The target is 7,8-dihydroneopterin aldolase from Bacteria, an enzyme of folate biosynthesis; the chain used here may be one domain of it.

Target sequence: MLATIHLKQLRFHGRHGVLPEEAVLGQPWIIDLDLVVDIAHAAATDDLAHTVNYAEVYSLCRDIVTGERFDLIEALANRILSAVLSAHPRVLSATITVHKPHVPIPGDHAGIALTTTLARS

The site considered here is built from three stretches of the target. Strand residues Arg11 and His13 lie on one side. Next comes the run from Leu19 to Pro28, which includes the helical residues Pro20, Glu21, Glu22, Val24 and Leu25. The third stretch is a loop with His102 and Pro104 to Gly107. The surface is largely nonpolar and rich in proline, with acidic glutamates and a few basic side chains among the greasy patches.

The binder is a 92-residue helical minibinder. Both the complexes and the verdicts on binding described here are computed from models, not measured.

Starting binder sequence: GKLSESEEKLKRIALRIYYLMYLYRLVAEDPEKYKEAYEMVKKVREKMRKDPNSVDENDEDFKELRELFEKKVGVNFKDVDEYFEKFWKDFQ

This starting design is the first reference. The model does not settle on a placement for it against the target, so its contacts cannot be read.

The first candidate carries R25L/A37L, with Arg25 in helix 1 and Ala37 in helix 2 of the binder. Neither old residue has a readable contact. The pair is predicted to bind worse, and the reference stays. The new leucines have no dependable contacts either, so the modeled contacts do not explain the drop or divide it between the two mutations.

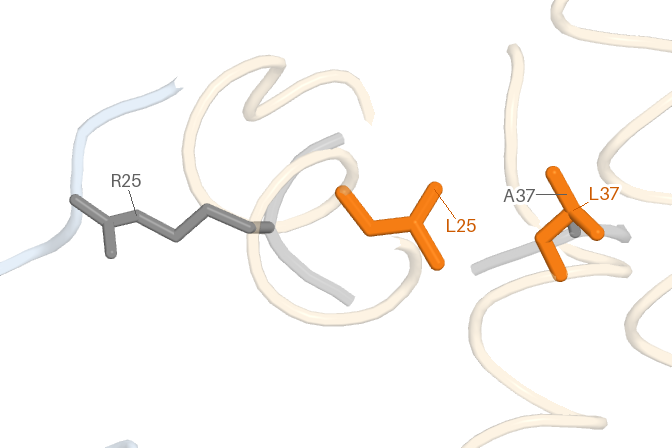
R25L/A37L in close-up, with old side chains in gray and new ones in orange; target residues would be blue, but none is close enough to be drawn. Throughout, dashed lines are the polar contacts of just the one model drawn; the text follows the consensus of the predictions, so the two can differ.

The next candidate is M21R, in helix 1. Met21 is flexible and nonpolar, and its partners are still unknown. The mutation is expected to hurt, so methionine stays. Arg21 gains no readable contact; one possible reason is that a positive charge is costly where a nonpolar side chain is preferred.

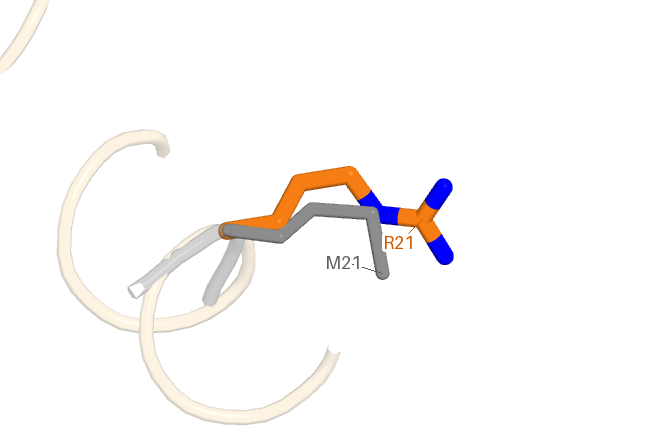
M21R in close-up, with no target residue near enough to be drawn.

I17V/Y18L changes two neighbors in helix 1. Isoleucine becomes the slightly smaller valine, and tyrosine loses its ring and hydroxyl. The old contacts remain unresolved. This candidate is predicted to bind worse, and neither mutation is kept. With no settled placement after the change, the contacts do not show which substitution matters.

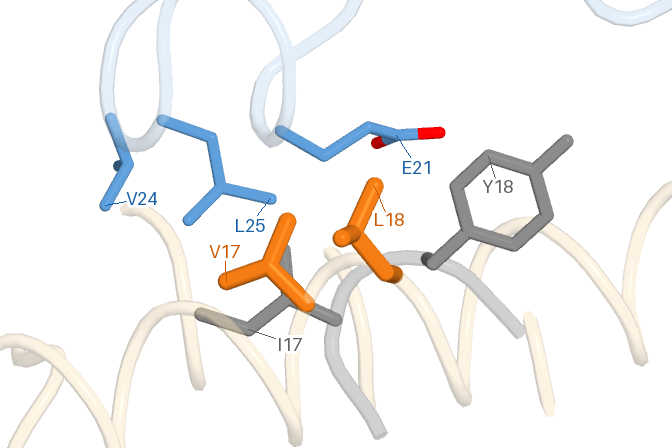
I17V/Y18L in close-up, near target residues Glu21, Val24 and Leu25.

Y22F, also in helix 1, removes one hydroxyl and keeps the aromatic ring. What Tyr22 touches cannot be read from the reference. The candidate is predicted to bind far better and becomes the new reference. The model now settles on a placement, with Phe22 packed against the target's Pro104, Ile105 and Pro106. A plausible reason is that a fully nonpolar ring suits this greasy loop better than one carrying a polar group.

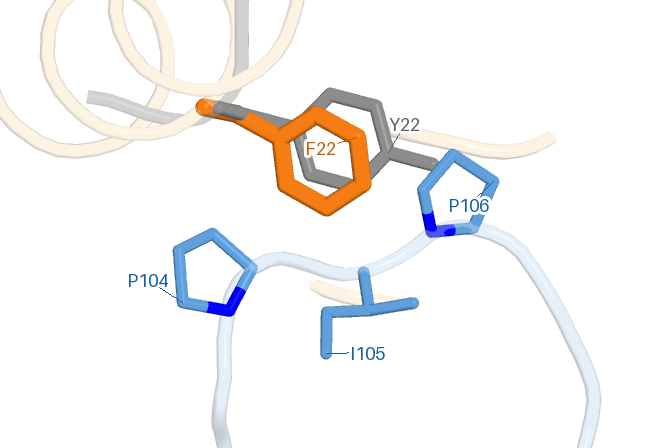
Y22F in close-up, beside target residues Pro104, Ile105 and Pro106.

With Phe22 in place, F87L tests helix 5. Phe87 packs against the target's Leu25, Gln27, Pro28 and His102. The mutation is predicted to make binding far worse, and Phe87 remains. No settled placement survives, so Leu87 has no contacts to report. Leucine is nonpolar too, which suggests that the flat aromatic ring matters here, not greasiness alone.

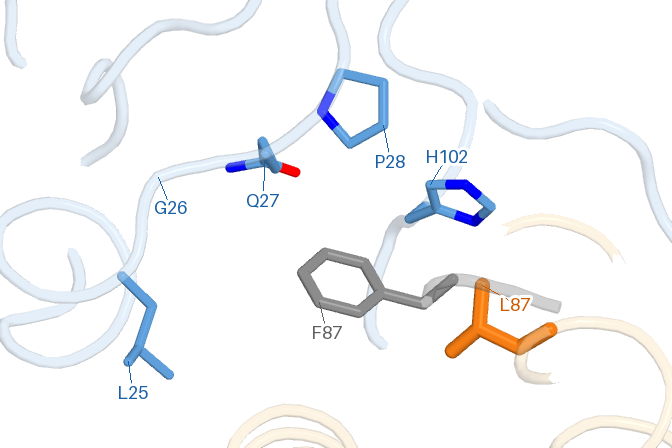
F87L in close-up, with target residues Leu25, Gly26, Gln27, Pro28 and His102.

R25L now appears alone. In the current reference, Arg25 lies against the target's Pro104. The candidate is predicted to bind far worse, and arginine is retained. Leu25 has no reliable contact. The shorter, uncharged side chain may lack the reach or the charge that arginine supplies, though the model does not separate the two.

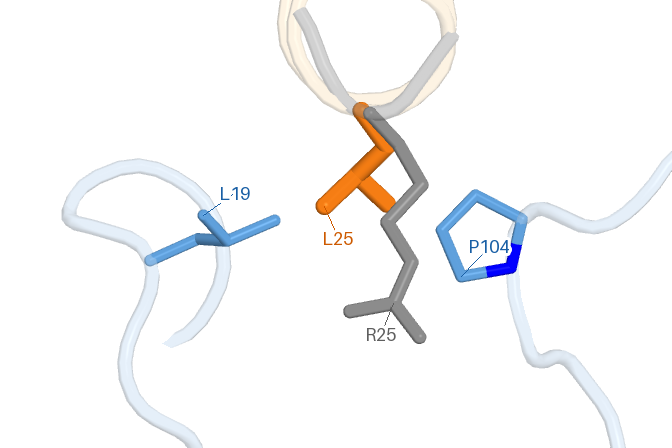
R25L in close-up, with target residues Leu19 and Pro104.

Y83Q replaces an aromatic side chain in helix 5 with a smaller polar one. Tyr83 packs on the target's Pro106 and hydrogen-bonds to the backbone of Gly107. The outcome is essentially level, and the reference is unchanged. Gln83 gives up the packing on Pro106 but hydrogen-bonds to the backbone of both Ile105 and Gly107. Elsewhere, Met21 gains contacts with Leu19 and Pro104, and Met48 with Glu21. Glutamine's ability to hydrogen-bond probably offsets the lost ring.

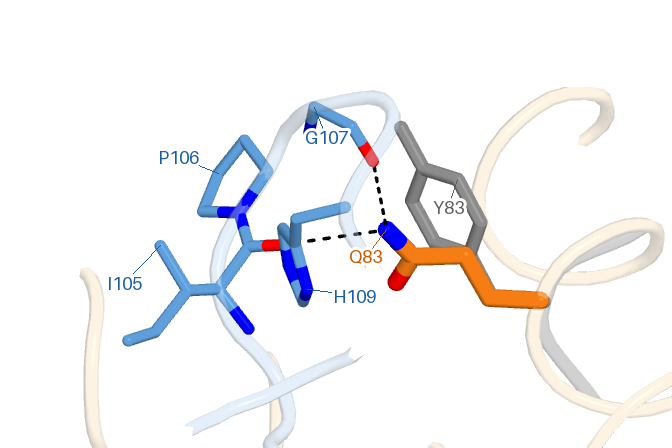
Y83Q in close-up, around target residues Ile105, Pro106, Gly107 and His109.

I17Q places a polar amide where Ile17 packs against the target's Glu21 and Leu25. It is predicted to bind far worse, so isoleucine stays. The settled placement disappears, and with it any contacts for Gln17. The likely cost is a polar group in a spot that favors a nonpolar one.

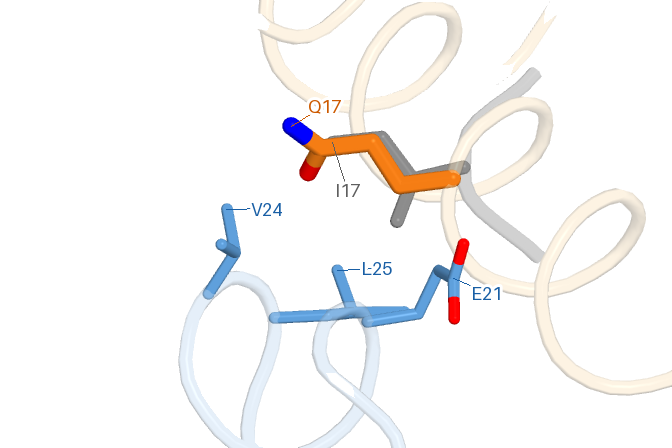
I17Q in close-up, near target residues Glu21, Val24 and Leu25.

F62W enlarges an aromatic side chain in helix 4. Phe62 has no steady contact with the target. Even so, the mutation is expected to hurt badly, and the reference holds. Trp62 comes with no dependable placement of the binder. Target contacts do not explain this result; the bulkier ring may disturb the binder itself, but that is only a guess.

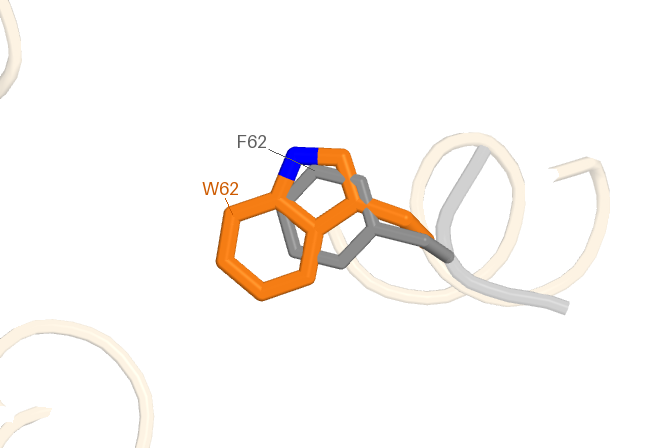
F62W in close-up, with no target residue close enough to be drawn.

A14P swaps a small helix 1 residue, which only grazes the target's Leu25, for proline. The candidate is predicted to bind far worse, and Ala14 stays. No reliable contact remains to be read. Such a slight contact is unlikely to account for so large a loss; proline, which tends to break helices, may instead upset the helix that carries much of the interface.

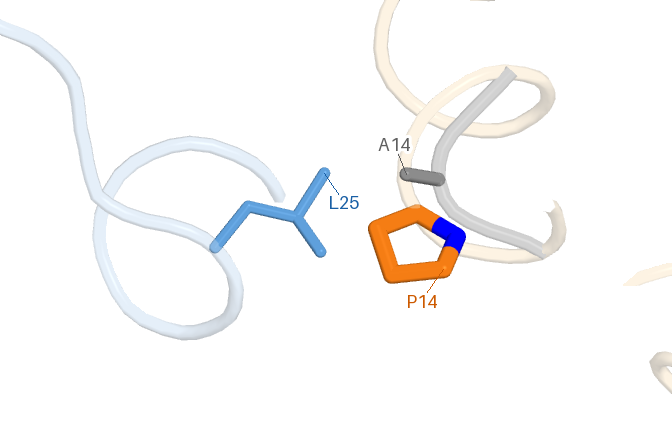
A14P in close-up, with target residue Leu25.

I17Y returns to the residue that packs on the target's Glu21 and Leu25, this time with a large aromatic side chain. The prediction is again far worse binding, and Ile17 is kept. Tyr17 yields no settled contacts. Tyrosine is both bulkier and more polar than isoleucine, and either property could be at fault.

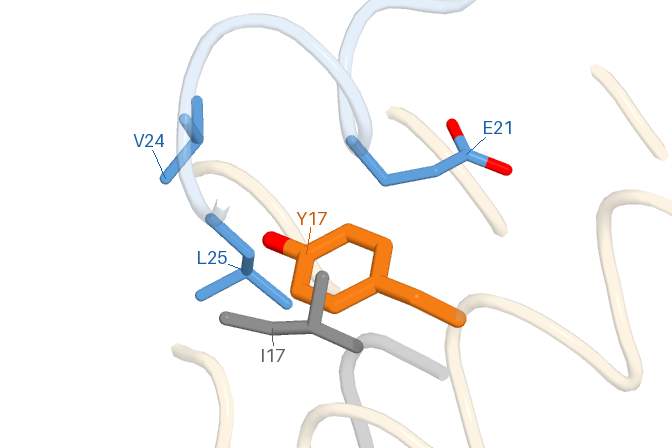
I17Y in close-up, with target residues Glu21, Val24 and Leu25.

F22Q removes the ring that packs against the target's Pro104, Ile105 and Pro106. This candidate is predicted to bind far worse, and Phe22 stays in the reference. Gln22 leaves no confident contact to describe. An amide cannot replace a nonpolar aromatic surface, which fits the earlier gain when tyrosine became phenylalanine.

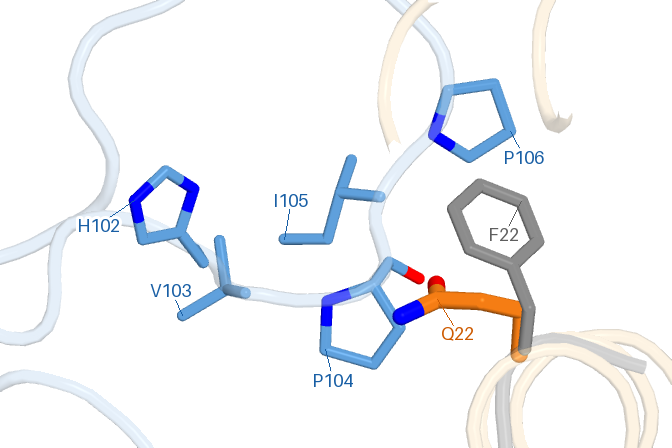
F22Q in close-up, near target residues His102, Val103, Pro104, Ile105 and Pro106.

V44A/F87Y combines two mutations. Val44, in helix 2, has no steady target contact, while Phe87 packs on Leu25, Gln27, Pro28 and His102. Together they are predicted to bind better, and both enter the reference. Ala44 still touches nothing steadily. Tyr87 keeps its packing on Gln27, Pro28 and His102, loses Leu25, and hydrogen-bonds to the backbone of Gly26. Met21 also gains Leu19 and Pro104, and Arg25 gains Leu19, while Arg45 loses Pro20. The added hydrogen bond is a plausible source of the gain, but the two mutations are never separated.

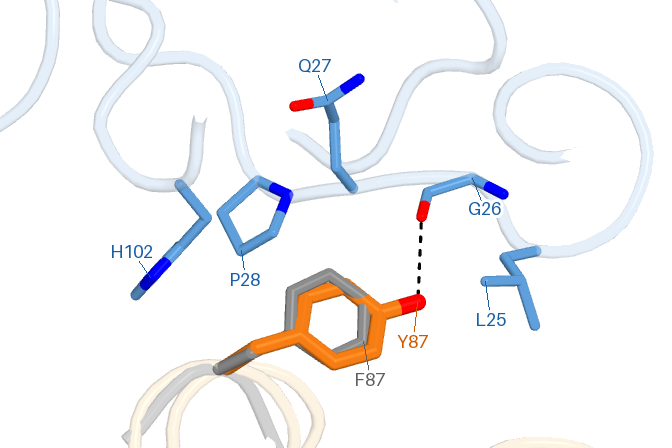
F87Y in close-up, with target residues Leu25, Gly26, Gln27, Pro28 and His102.

D79I replaces an acidic residue in helix 5 with a nonpolar one. Asp79 makes no steady contact with the target. The mutation is predicted to bind worse, and aspartate remains. Ile79 makes no steady contact either, so the interface offers no explanation.

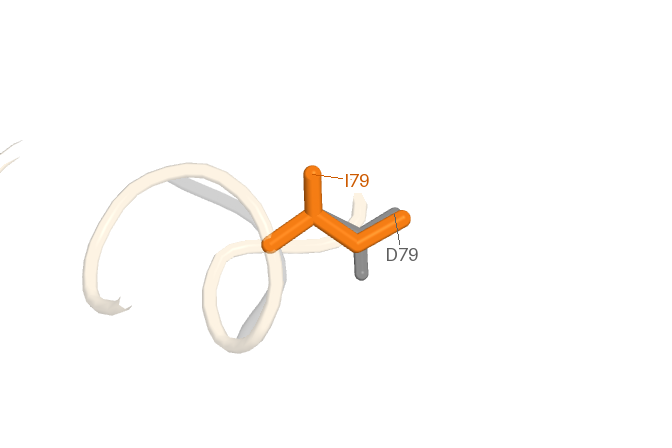
D79I in close-up, with no target residue near enough to be drawn.

Y83H revisits the tyrosine that packs on the target's Pro106 and hydrogen-bonds to the backbone of Gly107. Predicted binding is about the same, and the reference does not change. His83 keeps the hydrogen bond to Gly107 and packs on His109 instead of Pro106. Tyr18 gains a contact with Leu25, while Met48 loses Pro20. As with glutamine, a side chain that can still hydrogen-bond seems to be tolerated.

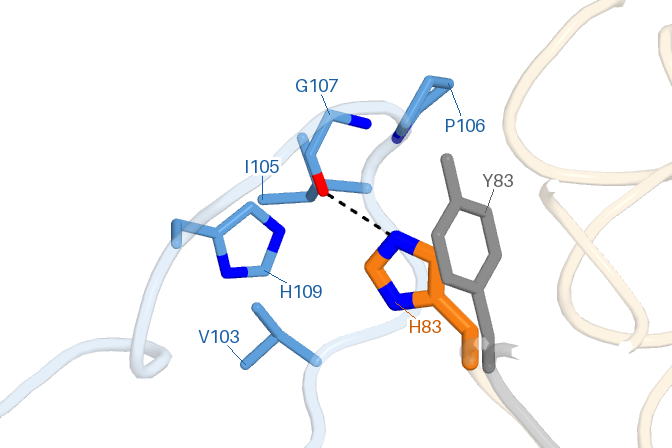
Y83H in close-up, around target residues Val103, Ile105, Pro106, Gly107 and His109.

Y87S/F91M alters two helix 5 positions. Tyr87 hydrogen-bonds to the backbone of Gly26 and packs on Gln27, Pro28 and His102; Phe91 packs on His13 and Gly26. The pair is predicted to bind far worse, and neither mutation is kept. The settled placement is lost. Serine lacks the ring that covers this patch, which may well contribute, but the share owed to methionine cannot be told apart.

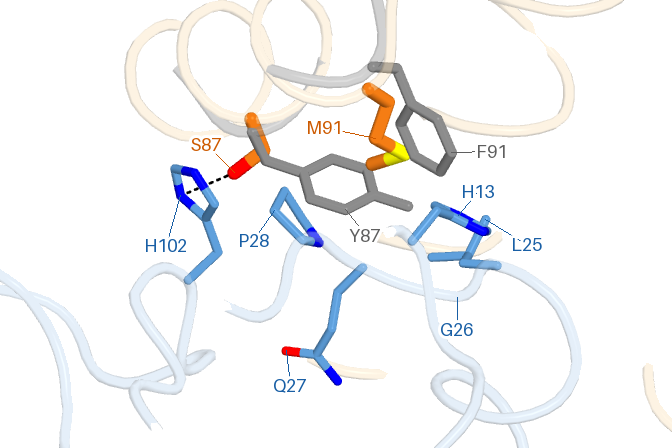
Y87S/F91M in close-up, with target residues His13, Leu25, Gly26, Gln27, Pro28 and His102.

Y83D places a negative charge where Tyr83 packs on Pro106 and hydrogen-bonds to the backbone of Gly107. It is predicted to bind worse, leaving tyrosine in place. Asp83 has no steady target contact, and Phe22 also loses its packing on Ile105 and Pro106. A short, charged side chain appears to suit this loop less well than the neutral glutamine or the histidine.

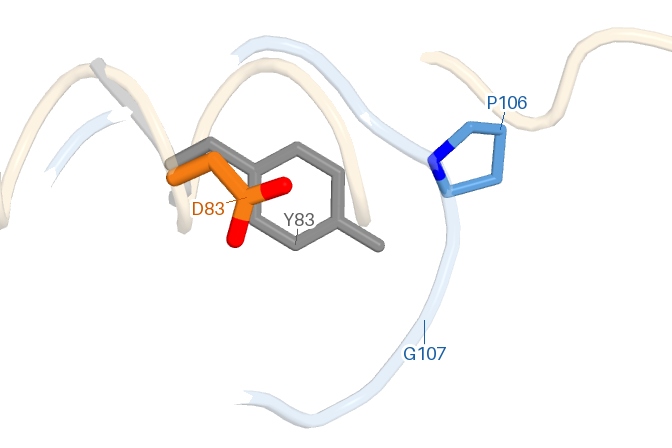
Y83D in close-up, with target residues Pro106 and Gly107.

A14R/D90S joins a helix 1 mutation to one in helix 5. Ala14 only brushes the target's Leu25. Asp90 forms a salt bridge with Arg11, hydrogen-bonds to His102, and packs on Pro28 and His102. The candidate is predicted to bind far worse, and the reference stands. No dependable contacts remain. Serine cannot carry the negative charge that pairs with Arg11, a likely part of the loss, but the bulky, charged Arg14 may also contribute.

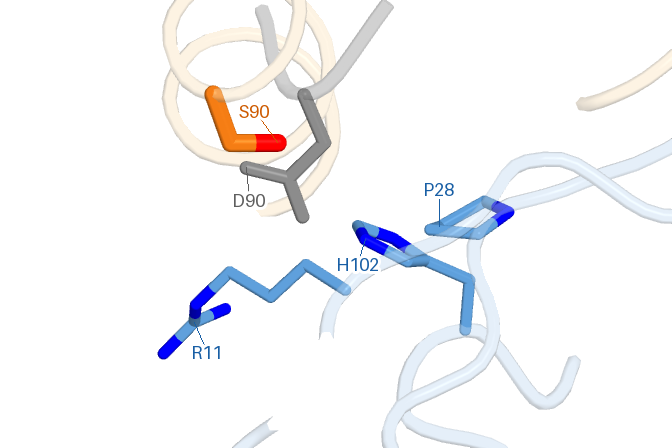
D90S, from the A14R/D90S candidate, in close-up with target residues Arg11, Pro28 and His102.

F91T exchanges a large aromatic residue in helix 5 for a small, partly polar one. Phe91 packs on the target's His13 and Gly26. The mutation is predicted to bind better, and Thr91 joins the reference. The new side chain makes only slight contact with His13 and Pro28, so the contacts do not explain the gain. Threonine may simply be more at ease at a spot that is partly exposed, but that remains a guess.

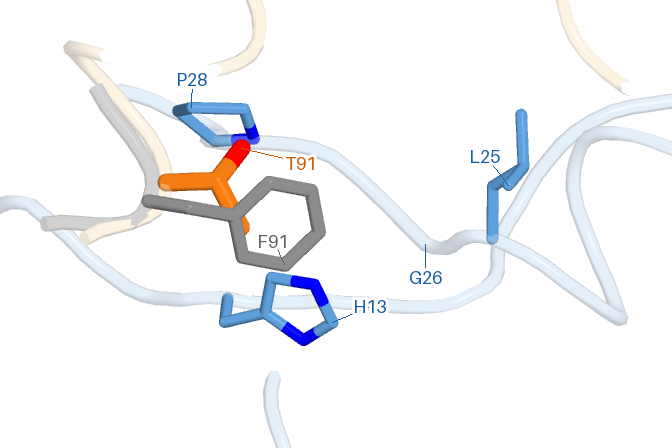
F91T in close-up, near target residues His13, Leu25, Gly26 and Pro28.

The overall best design is this last reference, carrying Y22F, V44A, F87Y and F91T. It is predicted to bind far better than the starting design, with a well-settled modeled interface.

Final binder sequence: GKLSESEEKLKRIALRIYYLMFLYRLVAEDPEKYKEAYEMVKKAREKMRKDPNSVDENDEDFKELRELFEKKVGVNFKDVDEYFEKYWKDTQ

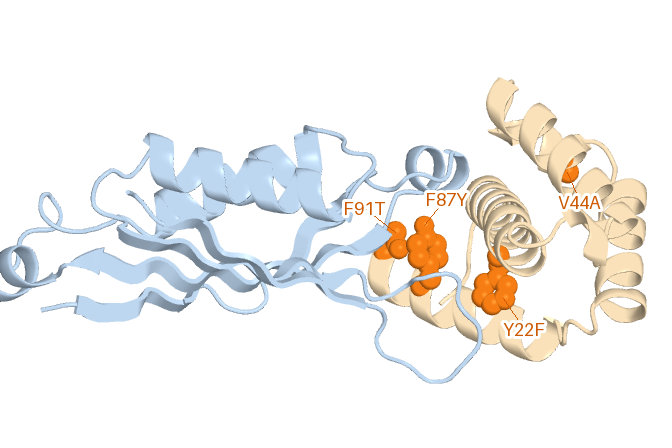
The whole final complex, with the target in pale blue, the binder in pale orange, and the side chains that differ from the start as orange spheres.

What this target wants from a binder, as far as the predictions go, is a nonpolar helix 1 supported by an aromatic and polar helix 5. Position 22 favors phenylalanine against Pro104, Ile105 and Pro106; a hydroxyl or an amide there is disfavored. Position 17 favors isoleucine against Glu21 and Leu25, with glutamine and tyrosine both predicted to be far worse. Position 25 favors arginine, which lies along Leu19 and Pro104, over leucine. Met21 reaches Leu19, Glu21 and Pro104 in the final model, and arginine in its place looks unfavorable, though that was judged before any placement had settled.

On helix 5, position 87 calls for an aromatic ring over Gln27, Pro28 and His102. Tyrosine adds hydrogen bonds to the backbone of Leu25 and Gly26, but its advantage over phenylalanine was seen only alongside V44A. Position 83 is more forgiving: tyrosine, glutamine and histidine come out about level, while aspartate is disfavored. Asp90 contacts His102 and is probably worth keeping, though its replacement was tried only together with A14R. Position 91 favors threonine over phenylalanine for reasons the contacts leave open.

In helix 2, Arg45 forms a salt bridge with Glu21, and Met48 and Arg49 pack on Pro20; these fit the surface well but were never varied. The predictions also advise against proline at position 14, and against assuming that residues away from the target are free to change, since F62W and D79I are both expected to hurt without any steady contact being lost at either position.